Reading the surface of a Mor domain through a small helical binder

The surface in question belongs to a Mor transcription activator domain-containing protein from Pseudomonas sp. 8Z. The binder covers a patch that begins at the end of one target helix (W60, K61, S62), crosses a short loop (G63, D64, P65) to V66, and continues along another helix through Q78, Y81, D82, I84, A85, R88 and R92. The patch is mixed: aromatic W60 and Y81 offer broad faces, the loop offers backbone polar groups, D82 carries a negative charge, and R88 and R92 carry positive ones.

The target sequence is: MKSVLEHAINKKLDNPKAAEELARDCVVELCNVIGGQVLYIPLGRTIELAIRNQEIFEEWKSGDPVANIAKRHRISSQTTYDIIAKERQSRRQEK

The binder is a 64-residue helical miniprotein. Its starting sequence is: SLSEEERKRNAVINREAYIKVAMRKAKDKEKAIEILKEGIEELREEYGVDVSRLEKLLERLANQ

Folding the sequences together gives this model.
């Protein structure tokens, strides 16, 4: 876990020392919160899609036109509206 | 470079466009009415927008 996080962080920061320190701190914090629990870890693509869909929704909420969103994320306007609809439904159920 | 007011106006335009698209894709009239009601409430409560035109549309749909 630590070395996977360290690699991912360094790809963004290009700072090996900071990436190692952040990765160590993240693992400690996760263990303090969820240690001893049984968790389902979804596929990485599932998480990546969820993060992208949340980003699309926030861009739409802030007034970015759907055509711009669709072009930026290399998807259709129809797919963009489908994502927005799913995010709205999901947020209604999180009360 | 966009002001907060311009962003808010663009967000309103986005929500109006979403209502149109979502209503066209609705499987039946009851779903279209649900989408329109939700959109009207959101525009009124979150943005303080005059929704009179949309409320007239809702009345026409409900009376068909």
């Amino acid at each position: 876990m630590k070395s996977v996080l360290e690699h991912a962080i360094n790809k963004k920061l290009d700072n090996p020392k900071a990436a190692e320190e952040l990765a160590r701190d993240c693992v400690v914090e996760l263990c303090n919160v969820i240690g001893g629990q049984v968790l389902y870890i979804p596929l990485g693509r599932t998480i990546e899609l969820a993060i992208r869909n949340q980003e699309i929704f926030e861009e739409w909420k802030s007034g970015d036109p759907v055509a711009n969103i669709a072009k930026r994320h290399r998807i259709s306007s129809q797919t963009t509206y489908d994502i927005i609809a799913k995010e709205r439904q999901s947020r209604r159920q999180e009360k | 470079s966009l002001s907060e007011e311009e962003r808010k106006r663009n967000a309103v335009i986005n929500r109006e466009a979403y209502i149109k698209v979502a209503m066209r894709k609705a499987k039946d009239k009851e779903k279209a009415i649900e989408i329109l009601k939700e959109g009207i409430e959101e525009l009124r409560e979150e943005y303080g927008v005059d929704v009179s035109r949309l409320e007239k549309l809702l009345e026409r749909l409900a009376n068909q």

Two of its helices face the target. On helix 1, binder N10 sits against G63, N14 hydrogen-bonds to the backbone of W60 and D64, Y18 lies among W60, Y81, I84, A85 and R88, V21 touches Y81, and K25 pairs with D82. On helix 2, binder E38 pairs with R92 and E42 with R88.

Every structure here is modelled, and every verdict on binding is a prediction computed from the modelled interface, not a measurement. Each round applies one or more replacements to the reference, meaning the best design so far.

Q: Three helix 1 residues change at once. Binder N10 rests on G63, A11 only grazes K61 and G63, and R15 lies on W60 with its positive charge close to that of R88. True or false: compared with the reference, N10->Q + A11->F + R15->F changes predicted binding to the target very little?

A: False; predicted binding deteriorates badly, and the reference stays as it is. The model settles on no reliable placement for this variant, so there are no new contacts to read. A likely factor is bulk, since two large aromatic rings arrive where the binder runs close to the target, but the three replacements can't be separated.

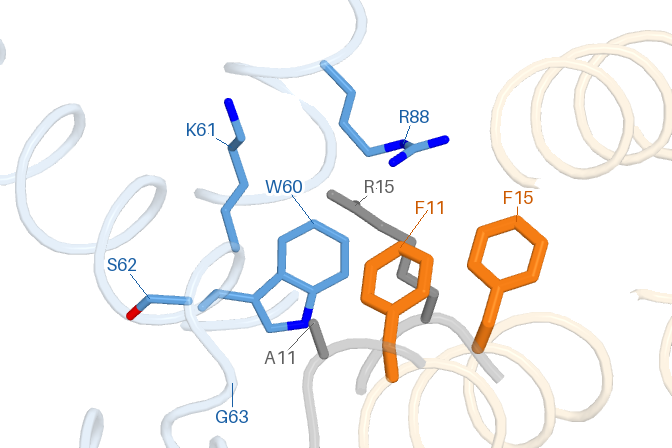
A11->F and R15->F in orange over the old side chains in gray, laid onto the earlier design's pose, with the target's W60, K61, S62, G63 and R88 in blue. Dashes in these pictures mark polar contacts in a single prediction; the text follows the consensus of the predictions, so the two can differ.

Q: Binder N14 hydrogen-bonds through its side chain to the backbone of W60 and D64 and also rests on W60 and G63. A11 and R15 are as before, one grazing the loop and the other lying on W60. How does A11->L + N14->D + R15->L change affinity for the target?

A: It probably lowers it, and by a large margin in the prediction. The reference is kept. Again the complex has no dependable modelled pose. One plausible contributor is charge: aspartate at 14 would bring a negative group near the target's own D64, where asparagine is neutral. The two leucines may matter as well.

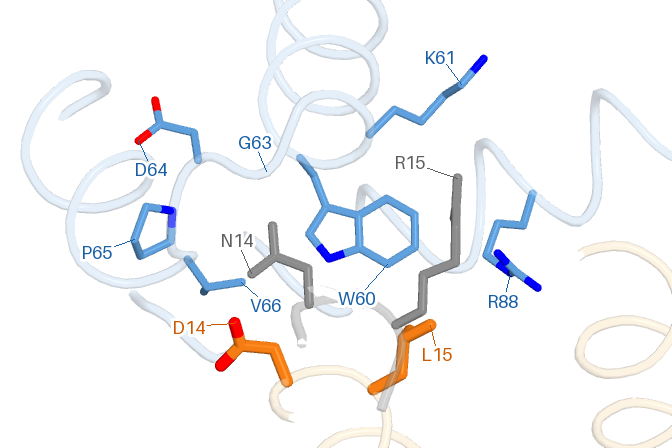
N14->D and R15->L laid onto the earlier design's pose, with the target's W60, K61, G63, D64, P65, V66 and R88.

Q: This round touches both helices. N14 makes the hydrogen bonds to the W60 and D64 backbone, while E38 on helix 2 lies against R92 and forms a salt bridge with it. Kindly let me know what you would expect N14->F + E38->W to do to the strength of binding, if anything.

A: Probably weaken it; the predicted loss is large and the reference doesn't change. No trustworthy arrangement of the two proteins emerges. Phenylalanine can't make asparagine's side-chain hydrogen bonds, and tryptophan can't supply glutamate's negative charge, so the likely reason is lost polar pairing at one or both sites.

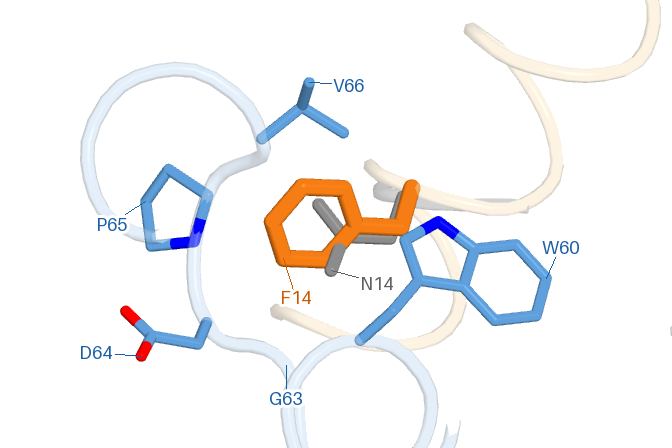
N14->F laid onto the earlier design's pose, with the target's W60, G63, D64, P65 and V66.

Q: Binder Y18 is the broadest contact on helix 1, touching W60, Y81, I84, A85 and R88. R15 lies on W60, and E38 pairs with R92. Would you be able to tell me whether R15->A + Y18->S + E38->Y damages the interface between this binder and the target?

A: Yes, predicted binding likely suffers, and heavily. The reference carries on unchanged. The model can't place this variant with confidence. Serine is far too small to cover what tyrosine covered, and tyrosine at 38 lacks glutamate's charge, so both losses may contribute; the round can't weigh them.

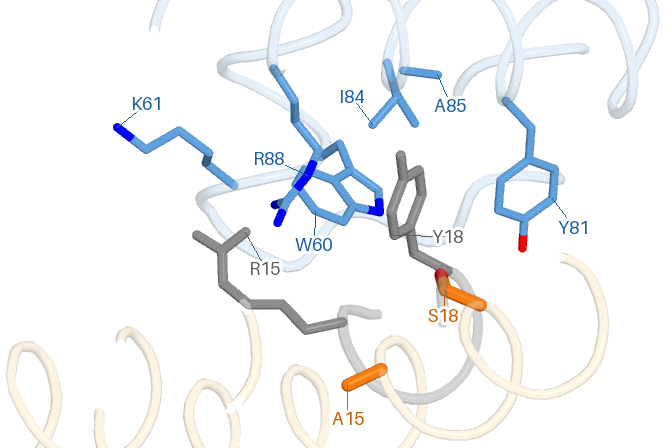
Y18->S and R15->A laid onto the earlier design's pose, with the target's W60, K61, Y81, I84, A85 and R88.

Q: Binder A17 sits at the edge of the interface, just within reach of Y81. True or false: compared with the reference, A17->M changes predicted binding to the target very little?

A: True. The prediction comes out about level, and the replacement isn't carried forward. Methionine ends up where alanine was, with only a marginal touch on Y81. The longer side chain seems to gain no real new contact, which fits the flat result.

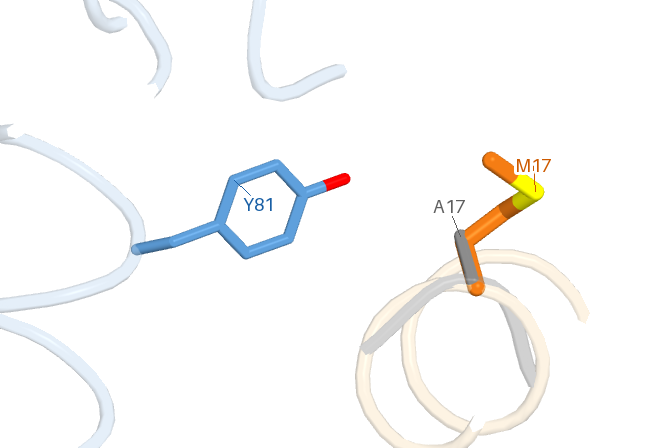
A17->M beside the target's Y81.

Q: N10 rests on G63, N14 hydrogen-bonds to the backbone of W60 and D64, and E38 holds R92 by a salt bridge. How does N10->L + N14->H + E38->L change affinity for the target?

A: It probably lowers it, with a large predicted drop, so the reference stands. The modelled complex is too uncertain to show what the new residues touch. Leucine at 38 removes the charge that paired with R92, a likely part of the loss. Histidine at 14 is still polar, but its shape and size differ from asparagine's.

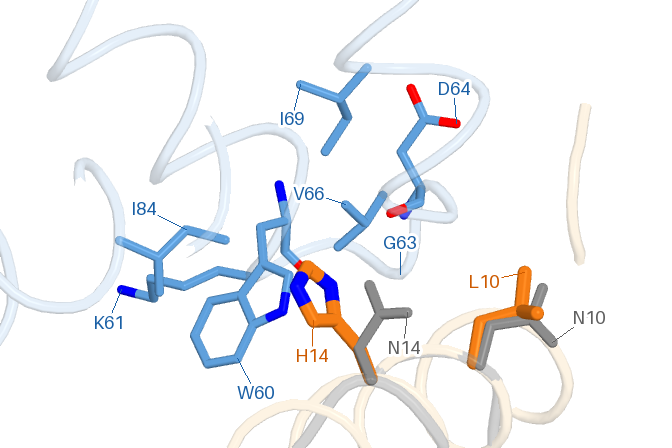
N14->H and N10->L laid onto the earlier design's pose, with the target's W60, K61, G63, D64, V66, I69 and I84.

Q: Helix 2 presents two acids to the target's arginines, E38 to R92 and E42 to R88. On helix 1, R7 skims S62 and G63. Kindly let me know what you would expect R7->K + E38->K + E42->F to do to the strength of binding, if anything.

A: Probably weaken it, again by a lot in the prediction; the reference is retained. No firm pose comes back. Here the charge argument is simple: one acid becomes a base facing R92, and the other becomes an uncharged ring near R88. That probably counts for more than the mild swap at 7, though the round doesn't prove it.

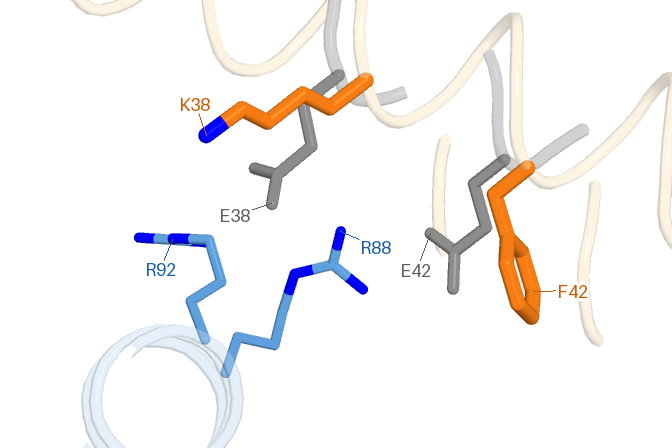
E38->K and E42->F laid onto the earlier design's pose, with the target's R88 and R92.

Q: N10 rests on G63, A11 grazes K61 and G63, and Y18 spreads over W60, Y81, I84, A85 and R88. Would you be able to tell me whether N10->H + A11->Q + Y18->W damages the interface between this binder and the target?

A: Yes, binding likely suffers. The predicted loss is plain rather than extreme, and the reference is unchanged. The new contacts can't be read with confidence. Tryptophan stays aromatic but is bulkier than tyrosine, so it may fit the crowded site less well; the changes at 10 and 11 could equally be involved.

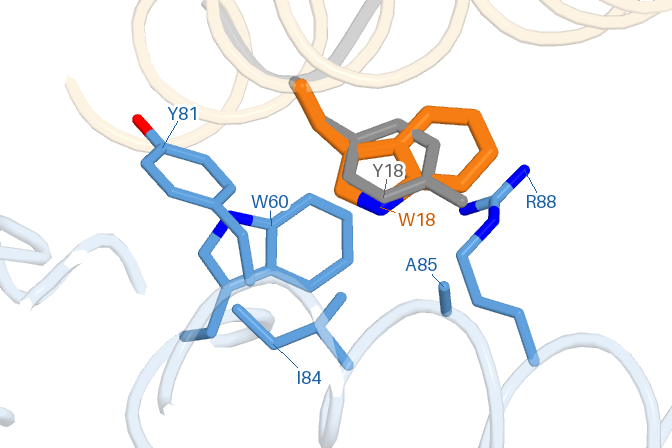
Y18->W with the target's W60, Y81, I84, A85 and R88.

Q: Binder E46 lies on helix 2, with no steady contact to the target. True or false: compared with the reference, E46->F changes predicted binding to the target very little?

A: False; predicted binding improves, and the design with F46 becomes the reference. Yet F46 has no steady target contact either. Elsewhere, R15 no longer sits close to the like charge of R88, while K31 now comes near R92, also a like charge. These shifts don't explain the gain.

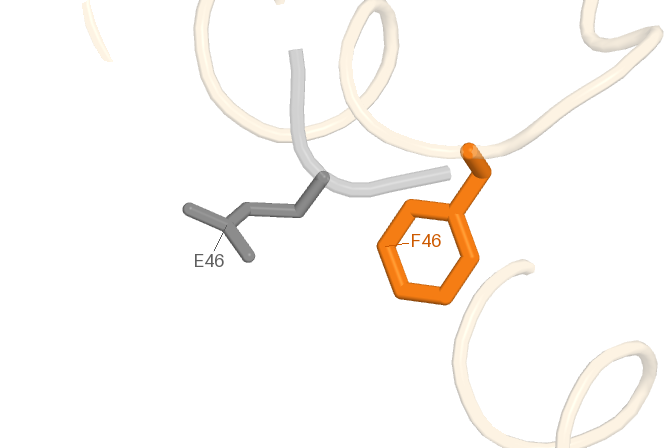
E46->F, with the old binder laid onto the new pose and no target residue close enough to be drawn.

Q: R7 skims S62 and G63, and R15 lies on W60. How does R7->I + R15->E change affinity for the target?

A: It probably lowers it, by a large predicted margin. The reference, with F46, is kept. The model gives no settled pose. Glutamate at 15 might have been expected to suit nearby R88, so charge alone doesn't account for the result, and the contacts offer no explanation.

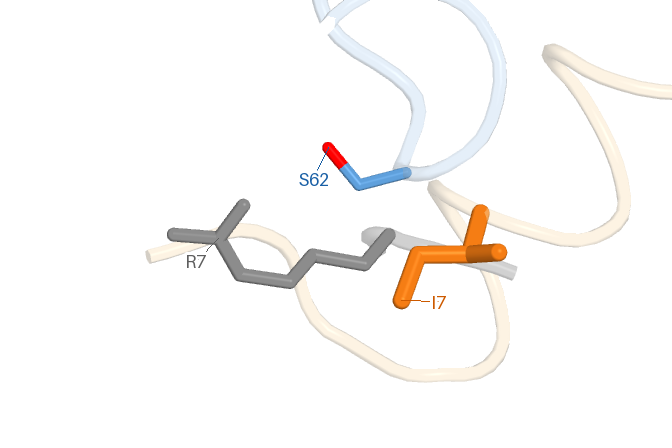
R7->I laid onto the earlier design's pose, with the target's S62.

Q: R7 again skims S62 and G63, and N14 makes its side-chain hydrogen bonds to the backbone of W60 and D64 while lying on W60. Kindly let me know what you would expect R7->K + N14->L to do to the strength of binding, if anything.

A: Probably weaken it, and severely by the prediction, so the reference remains. No reliable interface forms in the model. Since lysine keeps arginine's charge, the likelier problem is leucine, which has no polar group to replace asparagine's hydrogen bonds. That remains an inference, because the two arrive together.

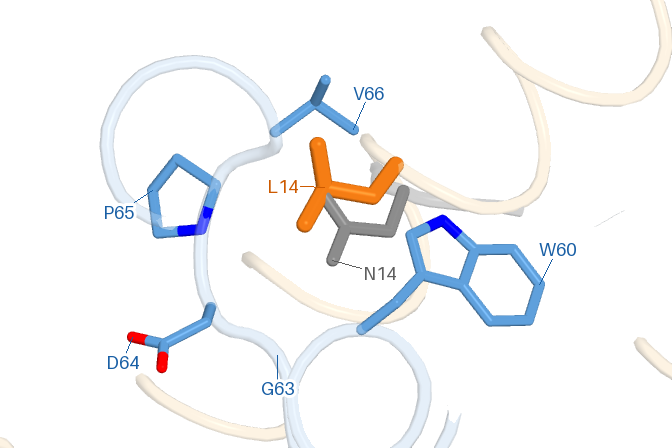
N14->L laid onto the earlier design's pose, with the target's W60, G63, D64, P65 and V66.

Q: R15 lies on W60, A17 barely reaches Y81, and I35 on helix 2 has no steady target contact. Would you be able to tell me whether R15->E + A17->M + I35->S damages the interface between this binder and the target?

A: No, it likely benefits binding; the prediction is better, and all three replacements enter the reference. E15 now forms a salt bridge with R88. S35 hydrogen-bonds to R92 through both its backbone and its side chain. M17 still barely meets Y81. Around them, E42 reaches R92, F46 rests on K61, and Y47 hydrogen-bonds to the K61 backbone, while E38 gives up a salt bridge to R88 but keeps R92. Better matching of the target's positive charges is a likely reason, though no single replacement can claim the gain.

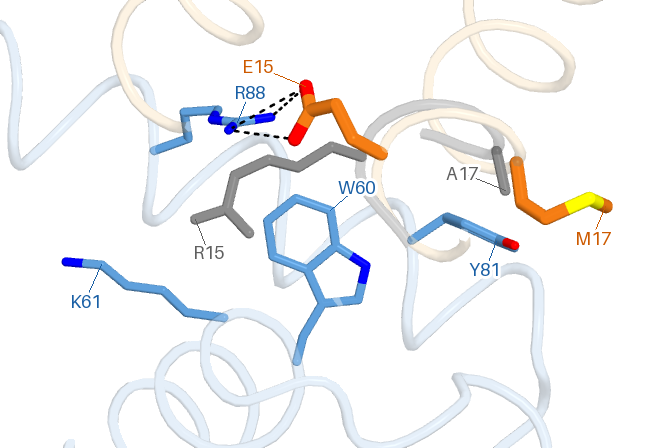
R15->E and A17->M with the target's W60, K61, Y81 and R88.

Q: In the new reference, E15 pairs with R88, M17 sits at the margin of Y81, and F46 rests on K61. True or false: E15->L + M17->F + F46->I changes predicted binding to the target very little?

A: False; predicted binding deteriorates sharply, and the reference is untouched. The variant has no convincing modelled pose. Leucine can't form the salt bridge to R88, which probably hurts, but the other two replacements may share the blame.

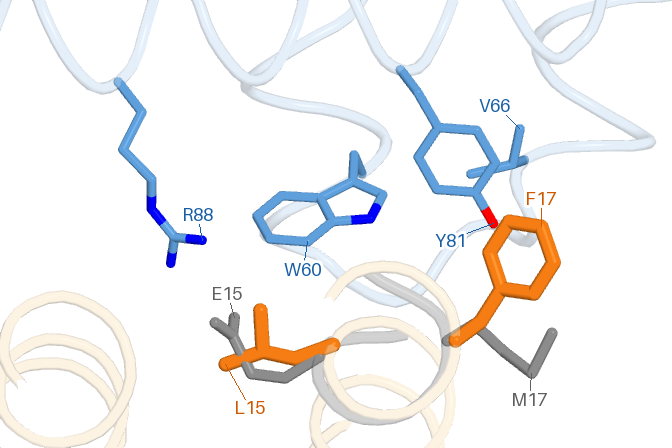
M17->F and E15->L laid onto the earlier design's pose, with the target's W60, V66, Y81 and R88.

Q: N10 rests on G63, Y18 touches W60, Y81, I84 and A85, and K25 forms a salt bridge with D82. How does N10->I + Y18->L + K25->L change affinity for the target?

A: It probably lowers it, with a large predicted loss; nothing is carried forward. The complex can't be modelled with confidence. Leucine at 25 has no charge to offer D82, and leucine at 18 lacks tyrosine's aromatic ring, so the round probably gives up both an ionic and an aromatic contact.

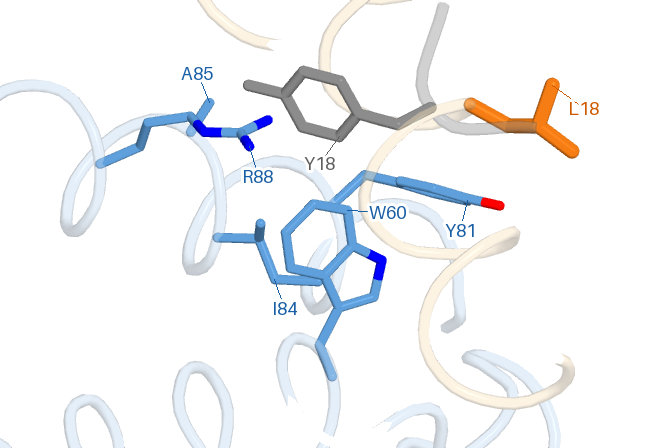
Y18->L laid onto the earlier design's pose, with the target's W60, Y81, I84, A85 and R88.

Q: R7 skims S62 and G63, while K25 holds D82 by a salt bridge. Kindly let me know what you would expect R7->I + K25->R to do to the strength of binding, if anything.

A: Probably strengthen it. The prediction is better, and both replacements join the reference. I7 now rests on S62, and R25 keeps the salt bridge to D82 while also lying against Q78. Arginine's larger charged group is a likely help, but the two contributions can't be divided. R7->I also appeared in a losing pair, so its effect may depend on its surroundings.

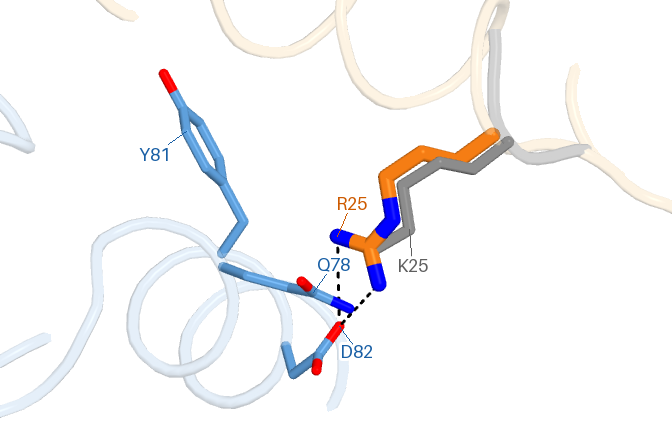
K25->R with the target's Q78, Y81 and D82.

Q: R25 pairs with D82 and lies on Q78, and E38 pairs with R92 while resting against it. Would you be able to tell me whether R25->K + E38->D damages the interface between this binder and the target?

A: Yes, binding likely suffers, with a large predicted loss. The reference keeps R25 and E38. No dependable contacts can be read. Both replacements preserve charge, so reach is the likelier issue: aspartate is shorter than glutamate. Lysine at 25 did serve in earlier references, but the pair was never split.

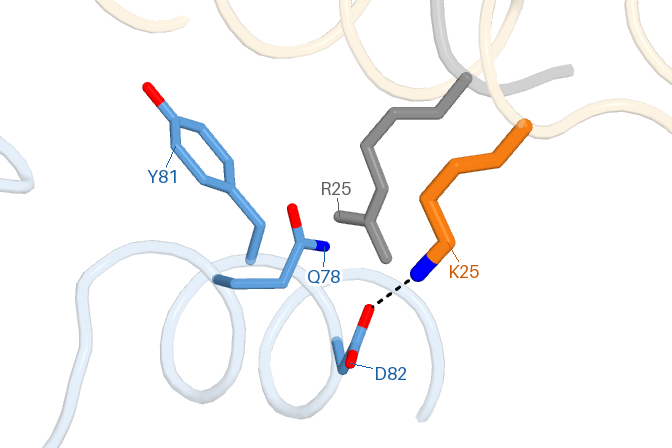
R25->K with the target's Q78, Y81 and D82.

Q: E15 forms a salt bridge with R88. True or false: compared with the reference, E15->D changes predicted binding to the target very little?

A: False; predicted binding deteriorates greatly, and E15 stays in the reference. The model finds no secure pose. This replacement comes alone, so the loss belongs to it. The charge is the same and the side chain is shorter, which suggests that length matters here.

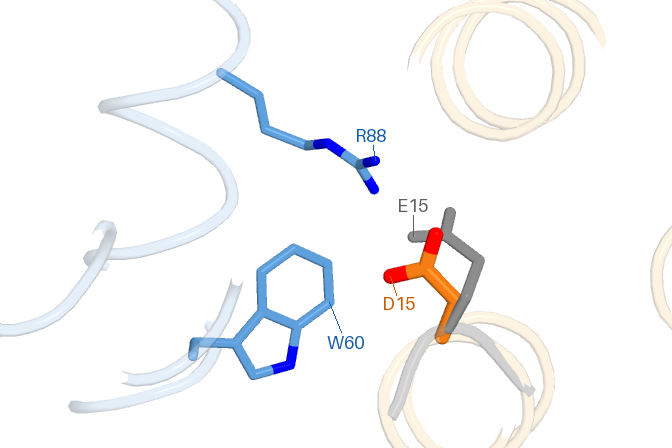
E15->D laid onto the earlier design's pose, with the target's W60 and R88.

Q: E38 rests against R92 and forms a salt bridge with it. How does E38->K change affinity for the target?

A: It probably lowers it, by a large predicted margin, so E38 is retained. This time the contacts are visible: K38 still lies against R92, but the salt bridge is gone. On helix 1, I7 loses S62 and N14 loses its contact with G63. Two positive charges now meet, and their repulsion is the likely reason.

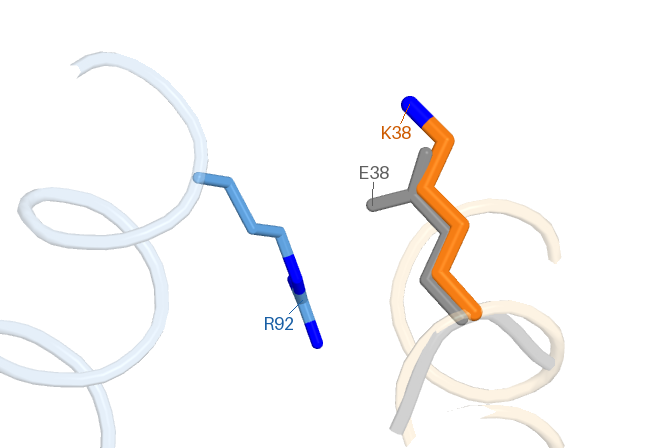
E38->K with the target's R92.

Q: Y18 spans W60, Y81, I84, A85 and R88, E38 pairs with R92, and Y47 hydrogen-bonds to the backbone of K61. Kindly let me know what you would expect Y18->F + E38->R + Y47->Q to do to the strength of binding, if anything.

A: Probably weaken it, and by a large predicted step; the reference holds. The modelled pose is unreliable. Arginine at 38 places positive charge against R92, a likely cause given what lysine does there alone. The parts played by 18 and 47 stay unknown.

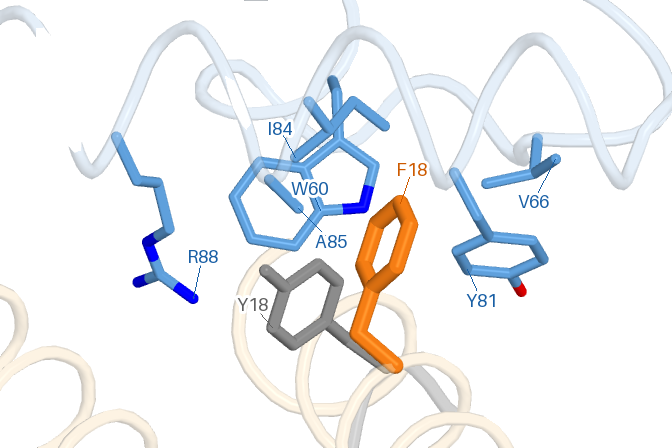
Y18->F laid onto the earlier design's pose, with the target's W60, V66, Y81, I84, A85 and R88.

The best design overall is therefore the one that took in I7 and R25. It differs from the start by R7->I, R15->E, A17->M, K25->R, I35->S and E46->F, and its predicted binding is far better than the start's. Its sequence is: SLSEEEIKRNAVINEEMYIKVAMRRAKDKEKAIESLKEGIEELREFYGVDVSRLEKLLERLANQ

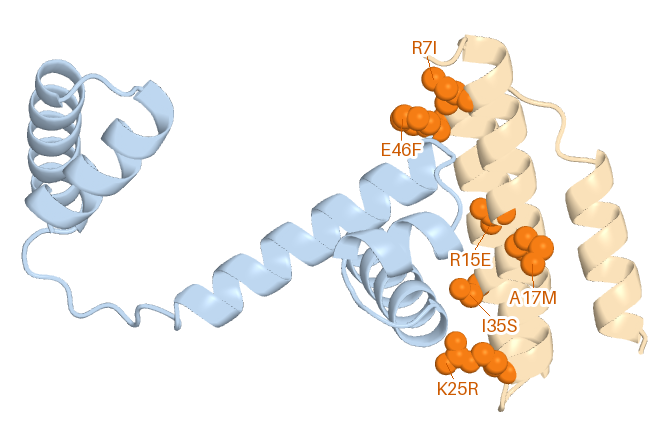
The whole final complex, with the target in pale blue, the binder in pale orange, and the side chains that differ from the start as orange spheres.

What does this target want from a binder? Above all, the predictions favor negative charge opposite R88 and R92. Binder E38 is the clearest case: lysine alone costs a great deal, and every other replacement there sits in a losing group. E15 suits R88 in the final setting, where even aspartate fails alone, though glutamate at 15 also lost in an earlier pairing. E42 serves both arginines, and S35 adds hydrogen bonds to R92.

At D82 the predictions favor a long positive side chain. Lysine works and arginine is in the best design, while leucine appears only in a losing group. Near W60 and the loop, asparagine at 14 looks well matched to the exposed backbone, and N10 fits beside G63. At 18, tyrosine suits the pocket of W60, Y81, I84, A85 and R88. Replacements at these three positions always lost, but always in company, so their individual costs remain open.

The edges are more forgiving or less clear. Methionine at 17 is neutral alone. Phenylalanine at 46 helps alone, for reasons the contacts don't show, and later rests on K61. Isoleucine at 7 lost in one pairing and won in another. The advice the predictions favor is to keep acids facing the arginines, keep a base facing D82, preserve the polar contacts at the loop, and avoid placing positive charge against R92 or assuming that a shorter acid will do.